Researcher: The target is an anti-sigma F factor antagonist from a Thermoanaerobacterales bacterium, and the binder is a nanobody. The site is chemically mixed: greasy side chains such as I64, M92, L95 and L98 lie beside small residues (S57, G61, S93, G94) and charged ones (R30, D56, K68). A binder has to cover the greasy part without leaving the polar part unsatisfied. Both chains are numbered sequentially as shown, not by an antibody scheme.
Target sequence: MDVVIIKLDHDMIKVNLKGEIDHHASLILREEIDNYIEKHRVKKILFNFKDVSFMDSSGVGMIIGRYKKLQNVGGKIGVVNLAPKIERIFQMSGLFSLISNFNDEKEAIDKL
Starting nanobody, our first template: QVQLVESGGGLVQPGGSLRLSCAASGFSVRKHTMSWVRQAPGEGFEWVSSILPDGGTFDGDSAKGRFTTSRDDAKNTLYLQMSNLQPEDTGVYYCATFGANKKEGLKSSWGQGTQVTVSS

The predicted pose of the binder on its target:
Amino acid sequence: MDVVIIKLDHDMIKVNLKGEIDHHASLILREEIDNYIEKHRVKKILFNFKDVSFMDSSGVGMIIGRYKKLQNVGGKIGVVNLAPKIERIFQMSGLFSLISNFNDEKEAIDKL
Amino acid sequence: QVQLVESGGGLVQPGGSLRLSCAASGFSVRKHTMSWVRQAPGEGFEWVSSILPDGGTFDGDSAKGRFTTSRDDAKNTLYLQMSNLQPEDTGVYYCATFGANKKEGLKSSWGQGTQVTVSS
Repeated sequence: MDVVIIKLDHDMIKVNLKGEIDHHASLILREEIDNYIEKHRVKKILFNFKDVSFMDSSGVGMIIGRYKKLQNVGGKIGVVNLAPKIERIFQMSGLFSLISNFNDEKEAIDKL
Repeated sequence: QVQLVESGGGLVQPGGSLRLSCAASGFSVRKHTMSWVRQAPGEGFEWVSSILPDGGTFDGDSAKGRFTTSRDDAKNTLYLQMSNLQPEDTGVYYCATFGANKKEGLKSSWGQGTQVTVSS
């Protein structure tokens, strides 16, 4: 599991995810993203799932936790490039009621 | 105003059972996807299960075969029936609505949680 965080704007980041988001990866992602949020006063996160092959309930929880953290500052979360298998997890868990699914990064930047 | 209040947690021995309740007000549980989420001490959140408006349920990996999510539309209440509890199930259990009023619903769509402790 690899993660690359890219600053898109003064309060917006893109999180490029690669590999499998299991329990172990979710703990690493929590720590890295939370540190970045606090250091850079992040309010908007765009998760890029282009290279994500697997996600379980811990990965759902990781996203929920970041949403709850950002809710305190009126922040928002979006996602792009969900494979159909991963998109189904978002649907079944109810994540699309909390976060937005965009067609591409440009739409996300415009609307998020 | 949207409120969710969890209850029914407690201390149980391994193999035991608990039934958690989530009383909702300010919106109809029937109209939204409702979920149970848990957080173990020092850990991140883990999705436990969801129930959709049509009554269909979906379980996270750790809940399959042991937990049943249901709701009582007349009481506007969500339930989580837990069986064969193990120490790994210890944590704070939250109910959440993932389809409440998007202007205000998300900020008030979490409960305070109810503690479940599985220990001998």

Modeller: Everything here is computed, not measured: a structure prediction model supplies the poses, and its interface score, not an assay, decides whether a mutant counts as better or worse. In the starting model, binder F98 and L106 in CDR3 cover target L98, with F98 also against G94. In CDR2, F58 lies on M92 and the S50 side chain hydrogen-bonds to the backbone of S93. Framework residues do much of the rest: E43 bonds to H23, E46 and D61 bond to S57, W47 covers S57, V60 and S93, and F45 and W110 lie along the helix carrying G61, I64 and K68.

Researcher: Start with CDR3. What's the likely effect of L106→H?

Modeller: Likely a loss in binding, so the template stays. L106 rests on target L98, and the model finds no placement for H106 that it trusts. A plausible reason is polarity: histidine is a poorer match than leucine for a greasy neighbour.

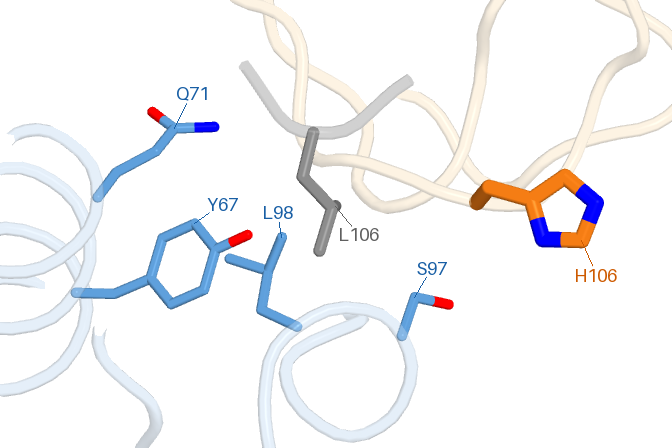
Close-up of L106→H, old side chain gray and new one orange, with target residues Y67, Q71, S97 and L98 in blue. In every panel, a dashed line is a polar contact in that particular model; some don't hold up in repeat predictions, and the text doesn't count them.

Researcher: Tell me whether F58→L, L106→N and K107→N together leave the nanobody binding the target better or worse than the template.

Modeller: Worse, by prediction, and the template is kept. F58 covers M92, L106 covers L98, and K107 only grazes Q71; none of the three replacements has a reliable modelled position. Polar N106 probably suits L98 poorly, but the three mutations are not separated, so the loss can't be assigned to one.

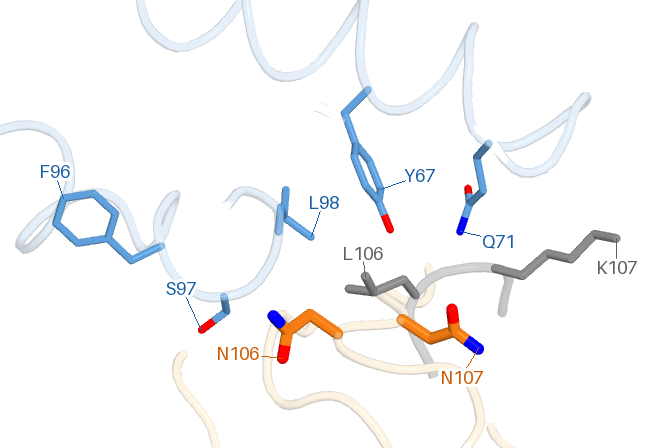
Close-up of L106→N and K107→N beside target residues Y67, Q71, F96, S97 and L98.

Researcher: Where does the mutant with S50→H, L52→Y and G99→Y land relative to the template?

Modeller: Below it, in the prediction, so the template is unchanged. S50 bonds to the backbone of S93, L52 has no lasting contact, and G99 lightly meets S97. The new side chains can't be placed with confidence. All three are much larger, and crowding is a reasonable inference, though not one that singles out a mutation.

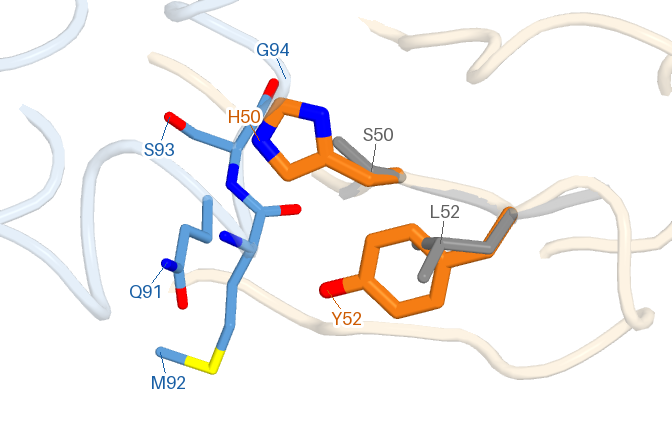
Close-up of S50→H and L52→Y beside target residues Q91, M92, S93 and G94.

Researcher: Would one anticipate the mutant with F58→V and L106→M to bind the target less well than the template?

Modeller: Yes, weaker binding is anticipated, and the template holds. F58 lies on M92 and L106 on L98; V58 and M106 have no dependable pose. Valine is smaller than phenylalanine and may cover M92 less fully, but this pair alone can't show which mutation matters.

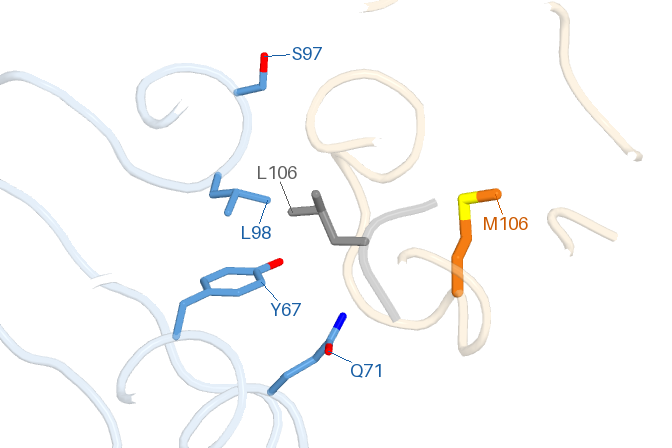
Close-up of L106→M beside target residues Y67, Q71, S97 and L98.

Researcher: What's the likely effect of L106→F with K107→L?

Modeller: Likely a loss in binding; we keep the template. L106 sits against L98 and K107 just reaches Q71, while F106 and L107 are not placed reliably. F106 is still greasy, so lost hydrophobicity can't be the explanation there. Its rigid, bulkier ring may fit less well, but K107→L could contribute too.

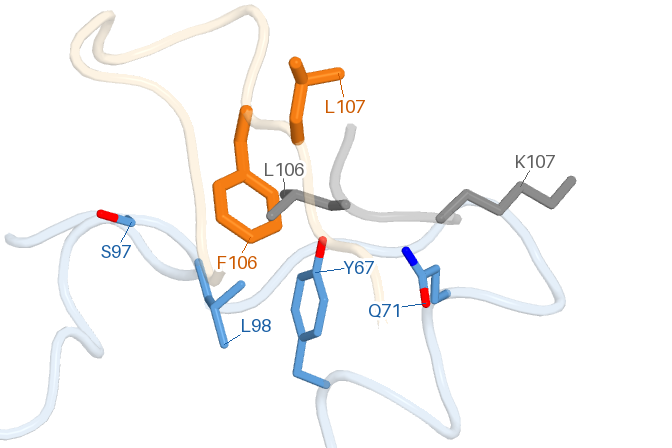
Close-up of L106→F and K107→L beside target residues Y67, Q71, S97 and L98.

Researcher: Back to CDR2, with one mutation. Tell me whether S50→N leaves the nanobody binding better or worse than the template.

Modeller: Worse, by prediction, so the template remains. The S50 side chain bonds to the backbone of S93; for N50 the model gives no trustworthy position. Asparagine can also hydrogen-bond, so polarity is not what is missing. Its larger size may be the problem.

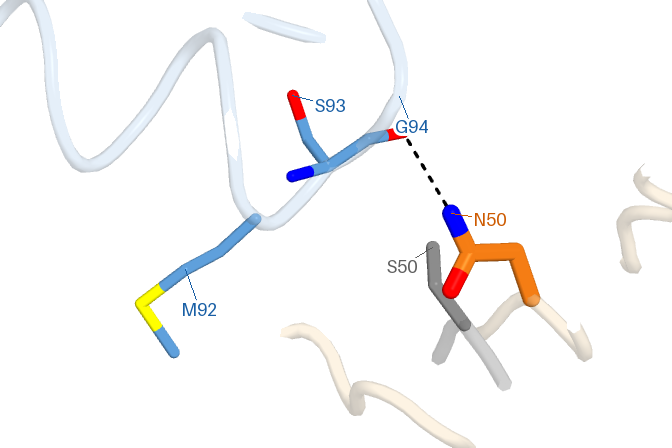
Close-up of S50→N beside target residues M92, S93 and G94.

Researcher: Where does L106→M, on its own, land relative to the template?

Modeller: On par, as predicted, and the template is not replaced. L106 covers L98, whereas M106 keeps no lasting contact and the whole pose shifts. Methionine is also greasy and flexible, which may be why it is tolerated. The result also casts suspicion on F58→V in the earlier V58/M106 pair, without excluding a combined effect.

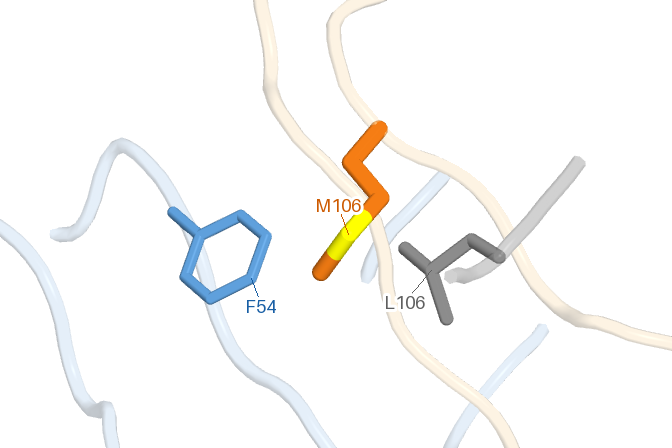
Close-up of L106→M, with the old binder laid onto the new pose, near target residue F54.

Researcher: Would one anticipate S50→P to bind the target less well than the template?

Modeller: Yes, weaker binding is anticipated, and the template carries on. S50 uses its side chain to bond to the backbone of S93. P50 has no confident placement, and a proline side chain has no group for such a bond, which is the likely reason for the loss.

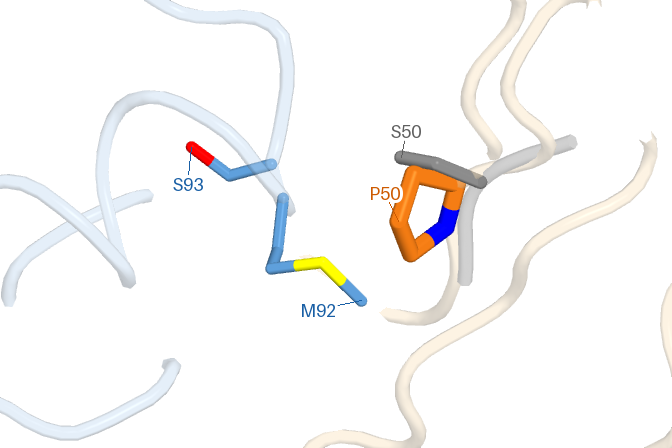
Close-up of S50→P beside target residues M92 and S93.

Researcher: What's the likely effect of L52→H, E104→G and S108→P together?

Modeller: Likely a large gain in binding, and this mutant becomes the template. None of the three original residues has a lasting contact. Now the H52 side chain bonds to the backbone of M92, and P108 lies against Y67 and L98 while its backbone bonds to Q71. G104 still touches nothing steadily. Elsewhere, S50 gains packing against S93 and D61 against D56. The new polar and greasy contacts plausibly help, but the mutations' shares are unknown.

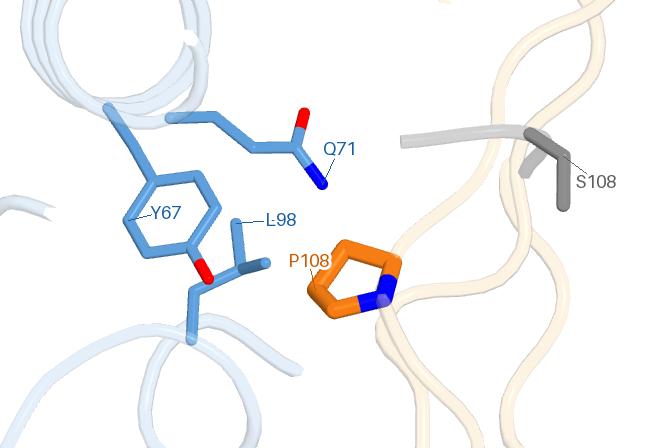
Close-up of S108→P, with the old binder laid onto the new pose, beside target residues Y67, Q71 and L98.

Researcher: On that new template, tell me whether the nanobody binds the target better or worse once T33→N, F58→M and F98→Y are all in place.

Modeller: Worse, by prediction; the template stays. N33 grazes G94 as T33 does, and M58 still covers M92. F98 touches I64, G94 and L98; Y98 gives up I64 and picks up S97. S50 also loses its packing on S93, despite new contacts from G42 to R30 and W110 to Y67. Tyrosine's added hydroxyl may suit this greasy patch less well, but the three mutations are not separated.

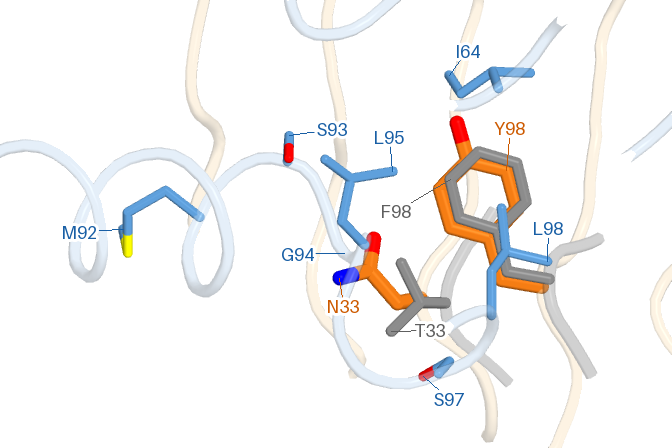
Close-up of F98→Y and T33→N beside target residues I64, M92, S93, G94, L95, S97 and L98.

Researcher: Where does the mutant with S35→V and N101→S land relative to the template?

Modeller: Far above it, in the prediction, so it becomes the new template. V35 has the same light contact with S93 that S35 has. N101 packs against S97, while S101 only grazes it. F98 gains contact with L95, so the smaller residue at 101 may let it settle better. That is an inference, and the pair is not split.

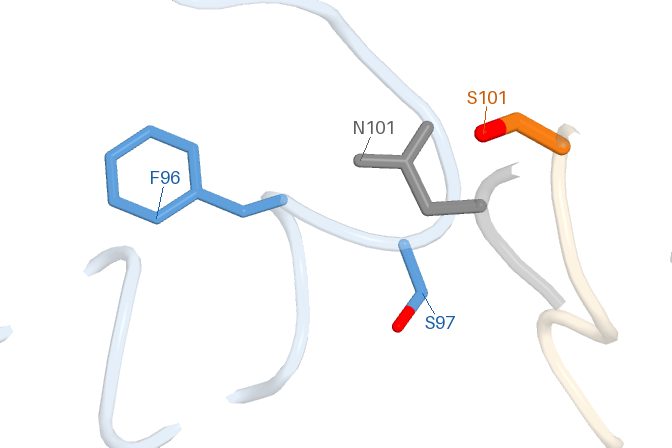
Close-up of N101→S beside target residues F96 and S97.

Researcher: Would one anticipate F98→W with S101→N, which restores the earlier asparagine, to bind less well than the template?

Modeller: Yes, much weaker binding is anticipated, and the template is retained. F98 reaches I64, G94, L95, S97 and L98; W98 keeps all of these except L95. N101 loses the slight contact S101 has with S97. Tryptophan may be too large for this spot, but the return to N101 could share the blame.

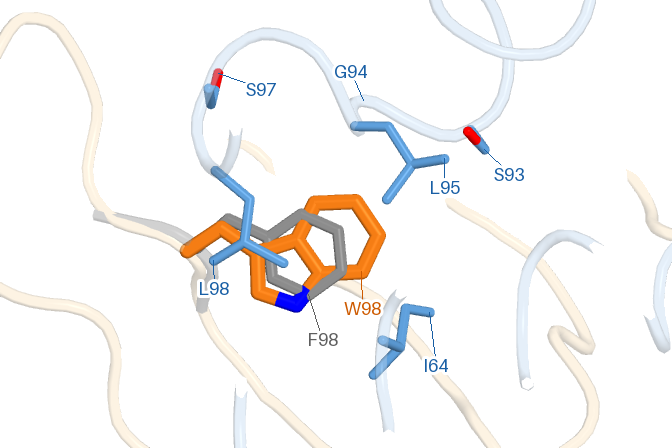
Close-up of F98→W beside target residues I64, S93, G94, L95, S97 and L98.

Researcher: What's the likely effect of T33→N with F58→I?

Modeller: Likely no real change, so the template stays. N33 trades a light touch on S93 for one on S97, keeping G94, and I58 still covers M92. D61 moves its packing from D56 to S57, while W47 loses M92 and E43 loses its backbone bond to R30. These gains and losses may roughly cancel.

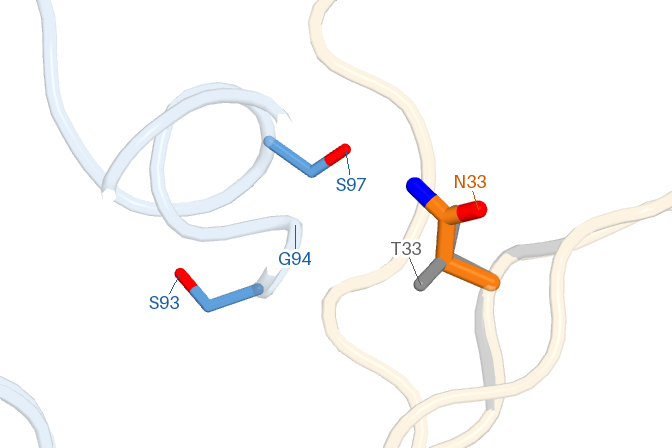
Close-up of T33→N beside target residues S93, G94 and S97.

Researcher: Now position 58 alone. Tell me whether F58→L leaves the nanobody binding better or worse than the template.

Modeller: Far worse, by prediction, and the template is kept. L58 still rests on M92, as F58 does; the only recorded loss is W47's contact with M92. The N33/I58 mutant loses that too and holds level, so the contacts do not explain so large a drop.

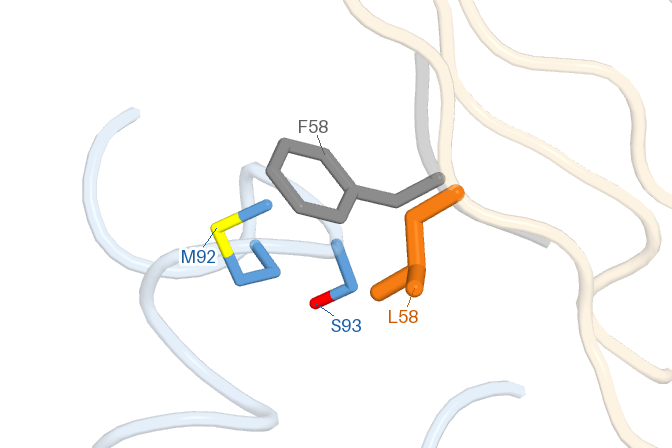
Close-up of F58→L beside target residues M92 and S93.

Researcher: Where does F58→I, without the change at 33, land relative to the template?

Modeller: Far below it, in the prediction; the template does not change. I58 covers M92 as F58 does, and W47 again loses M92. Beside the earlier pair, this suggests that N33 offsets the cost of I58, but the contacts don't show how.

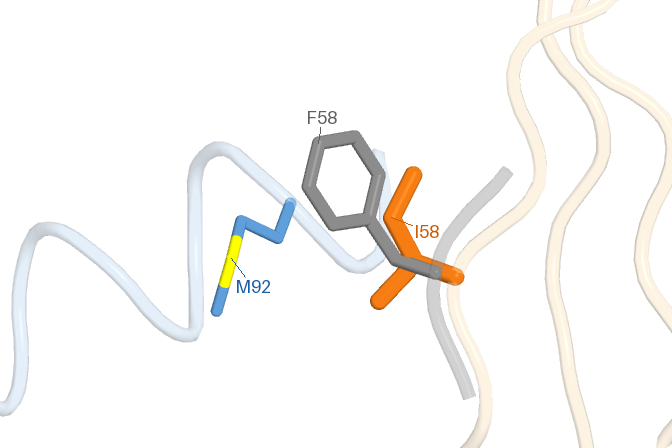
Close-up of F58→I beside target residue M92.

Researcher: Would one anticipate F58→G to bind the target less well than the template?

Modeller: No; one would anticipate better binding, and this mutant becomes the template. F58 packs against M92, while G58 hardly meets it. W47 still covers M92, so a large side chain at 58 may be unnecessary. Why removing it actually helps is not visible in the contacts.

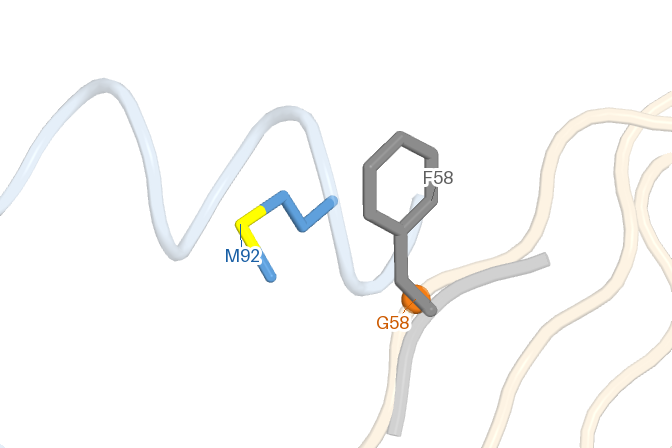
Close-up of F58→G beside target residue M92.

Researcher: What's the likely effect of S50→T with F98→S on this template?

Modeller: Likely a loss in binding, so the template stands. T50 keeps both the side-chain bond to the backbone of S93 and the packing there. F98 covers I64, G94, L95, S97 and L98, but S98 keeps only L98. A small polar side chain probably cannot fill that greasy patch, although the pair is not tested apart.

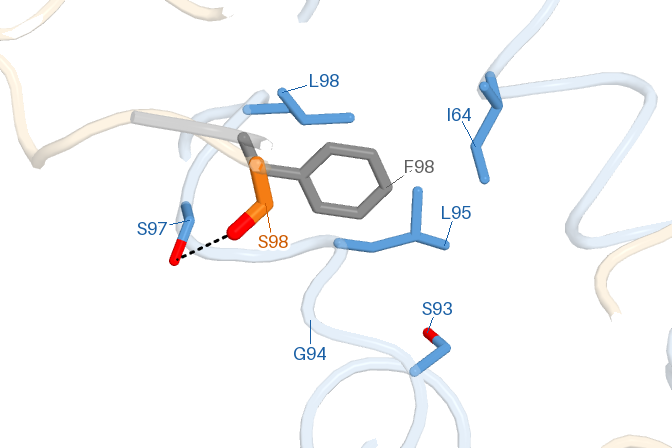
Close-up of F98→S beside target residues I64, S93, G94, L95, S97 and L98.

Researcher: Which design is best overall, then?

Modeller: The G58 mutant, which also carries H52, G104, P108, V35 and S101. It is predicted to bind far better than the starting nanobody, with a confident modelled interface; whether it really binds is unknown.
Final sequence: QVQLVESGGGLVQPGGSLRLSCAASGFSVRKHTMVWVRQAPGEGFEWVSSIHPDGGTGDGDSAKGRFTTSRDDAKNTLYLQMSNLQPEDTGVYYCATFGASKKGGLKPSWGQGTQVTVSS

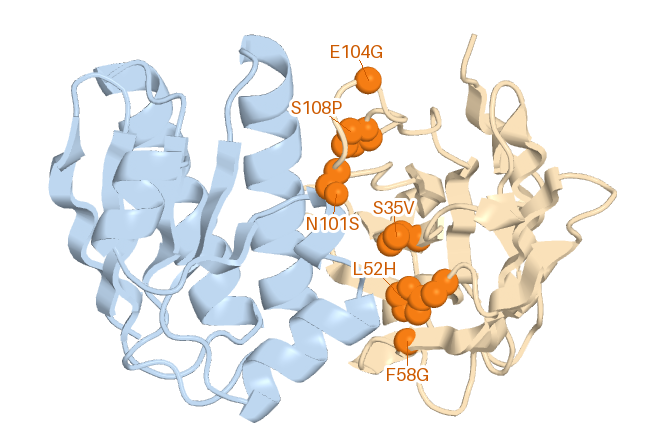
The whole final complex, target pale blue and binder pale orange, with the side chains that differ from the start as orange spheres.

Researcher: What does this target want from a binder?

Modeller: The predictions favor a large, greasy aromatic at binder 98, against I64, G94, L95, S97 and L98. Phenylalanine is the best seen; tyrosine, tryptophan and serine all appear in weaker mutants, though always with other mutations. At 50 they favor a small hydroxyl side chain bonding to the backbone of S93. Asparagine and proline each fail alone, while threonine keeps the contacts but is untested alone.

At 58, glycine is favored, and leucine or isoleucine alone is best avoided; contact with M92 is no guide there. At 106, leucine or methionine is acceptable and histidine is not. H52 and P108 add promising contacts to M92, Y67, Q71 and L98, but they arrive with G104, so their separate worth is open, as it is for V35 and S101.

The framework contacts are worth preserving as a cautious default, since no mutation tests them: E43 to H23, E46 and D61 to S57, W47 over S57, V60, M92 and S93, and F45 and W110 along G61, I64, G65 and K68. D61 also sits near D56, a like charge, so adding more negative charge there looks unwise on general grounds.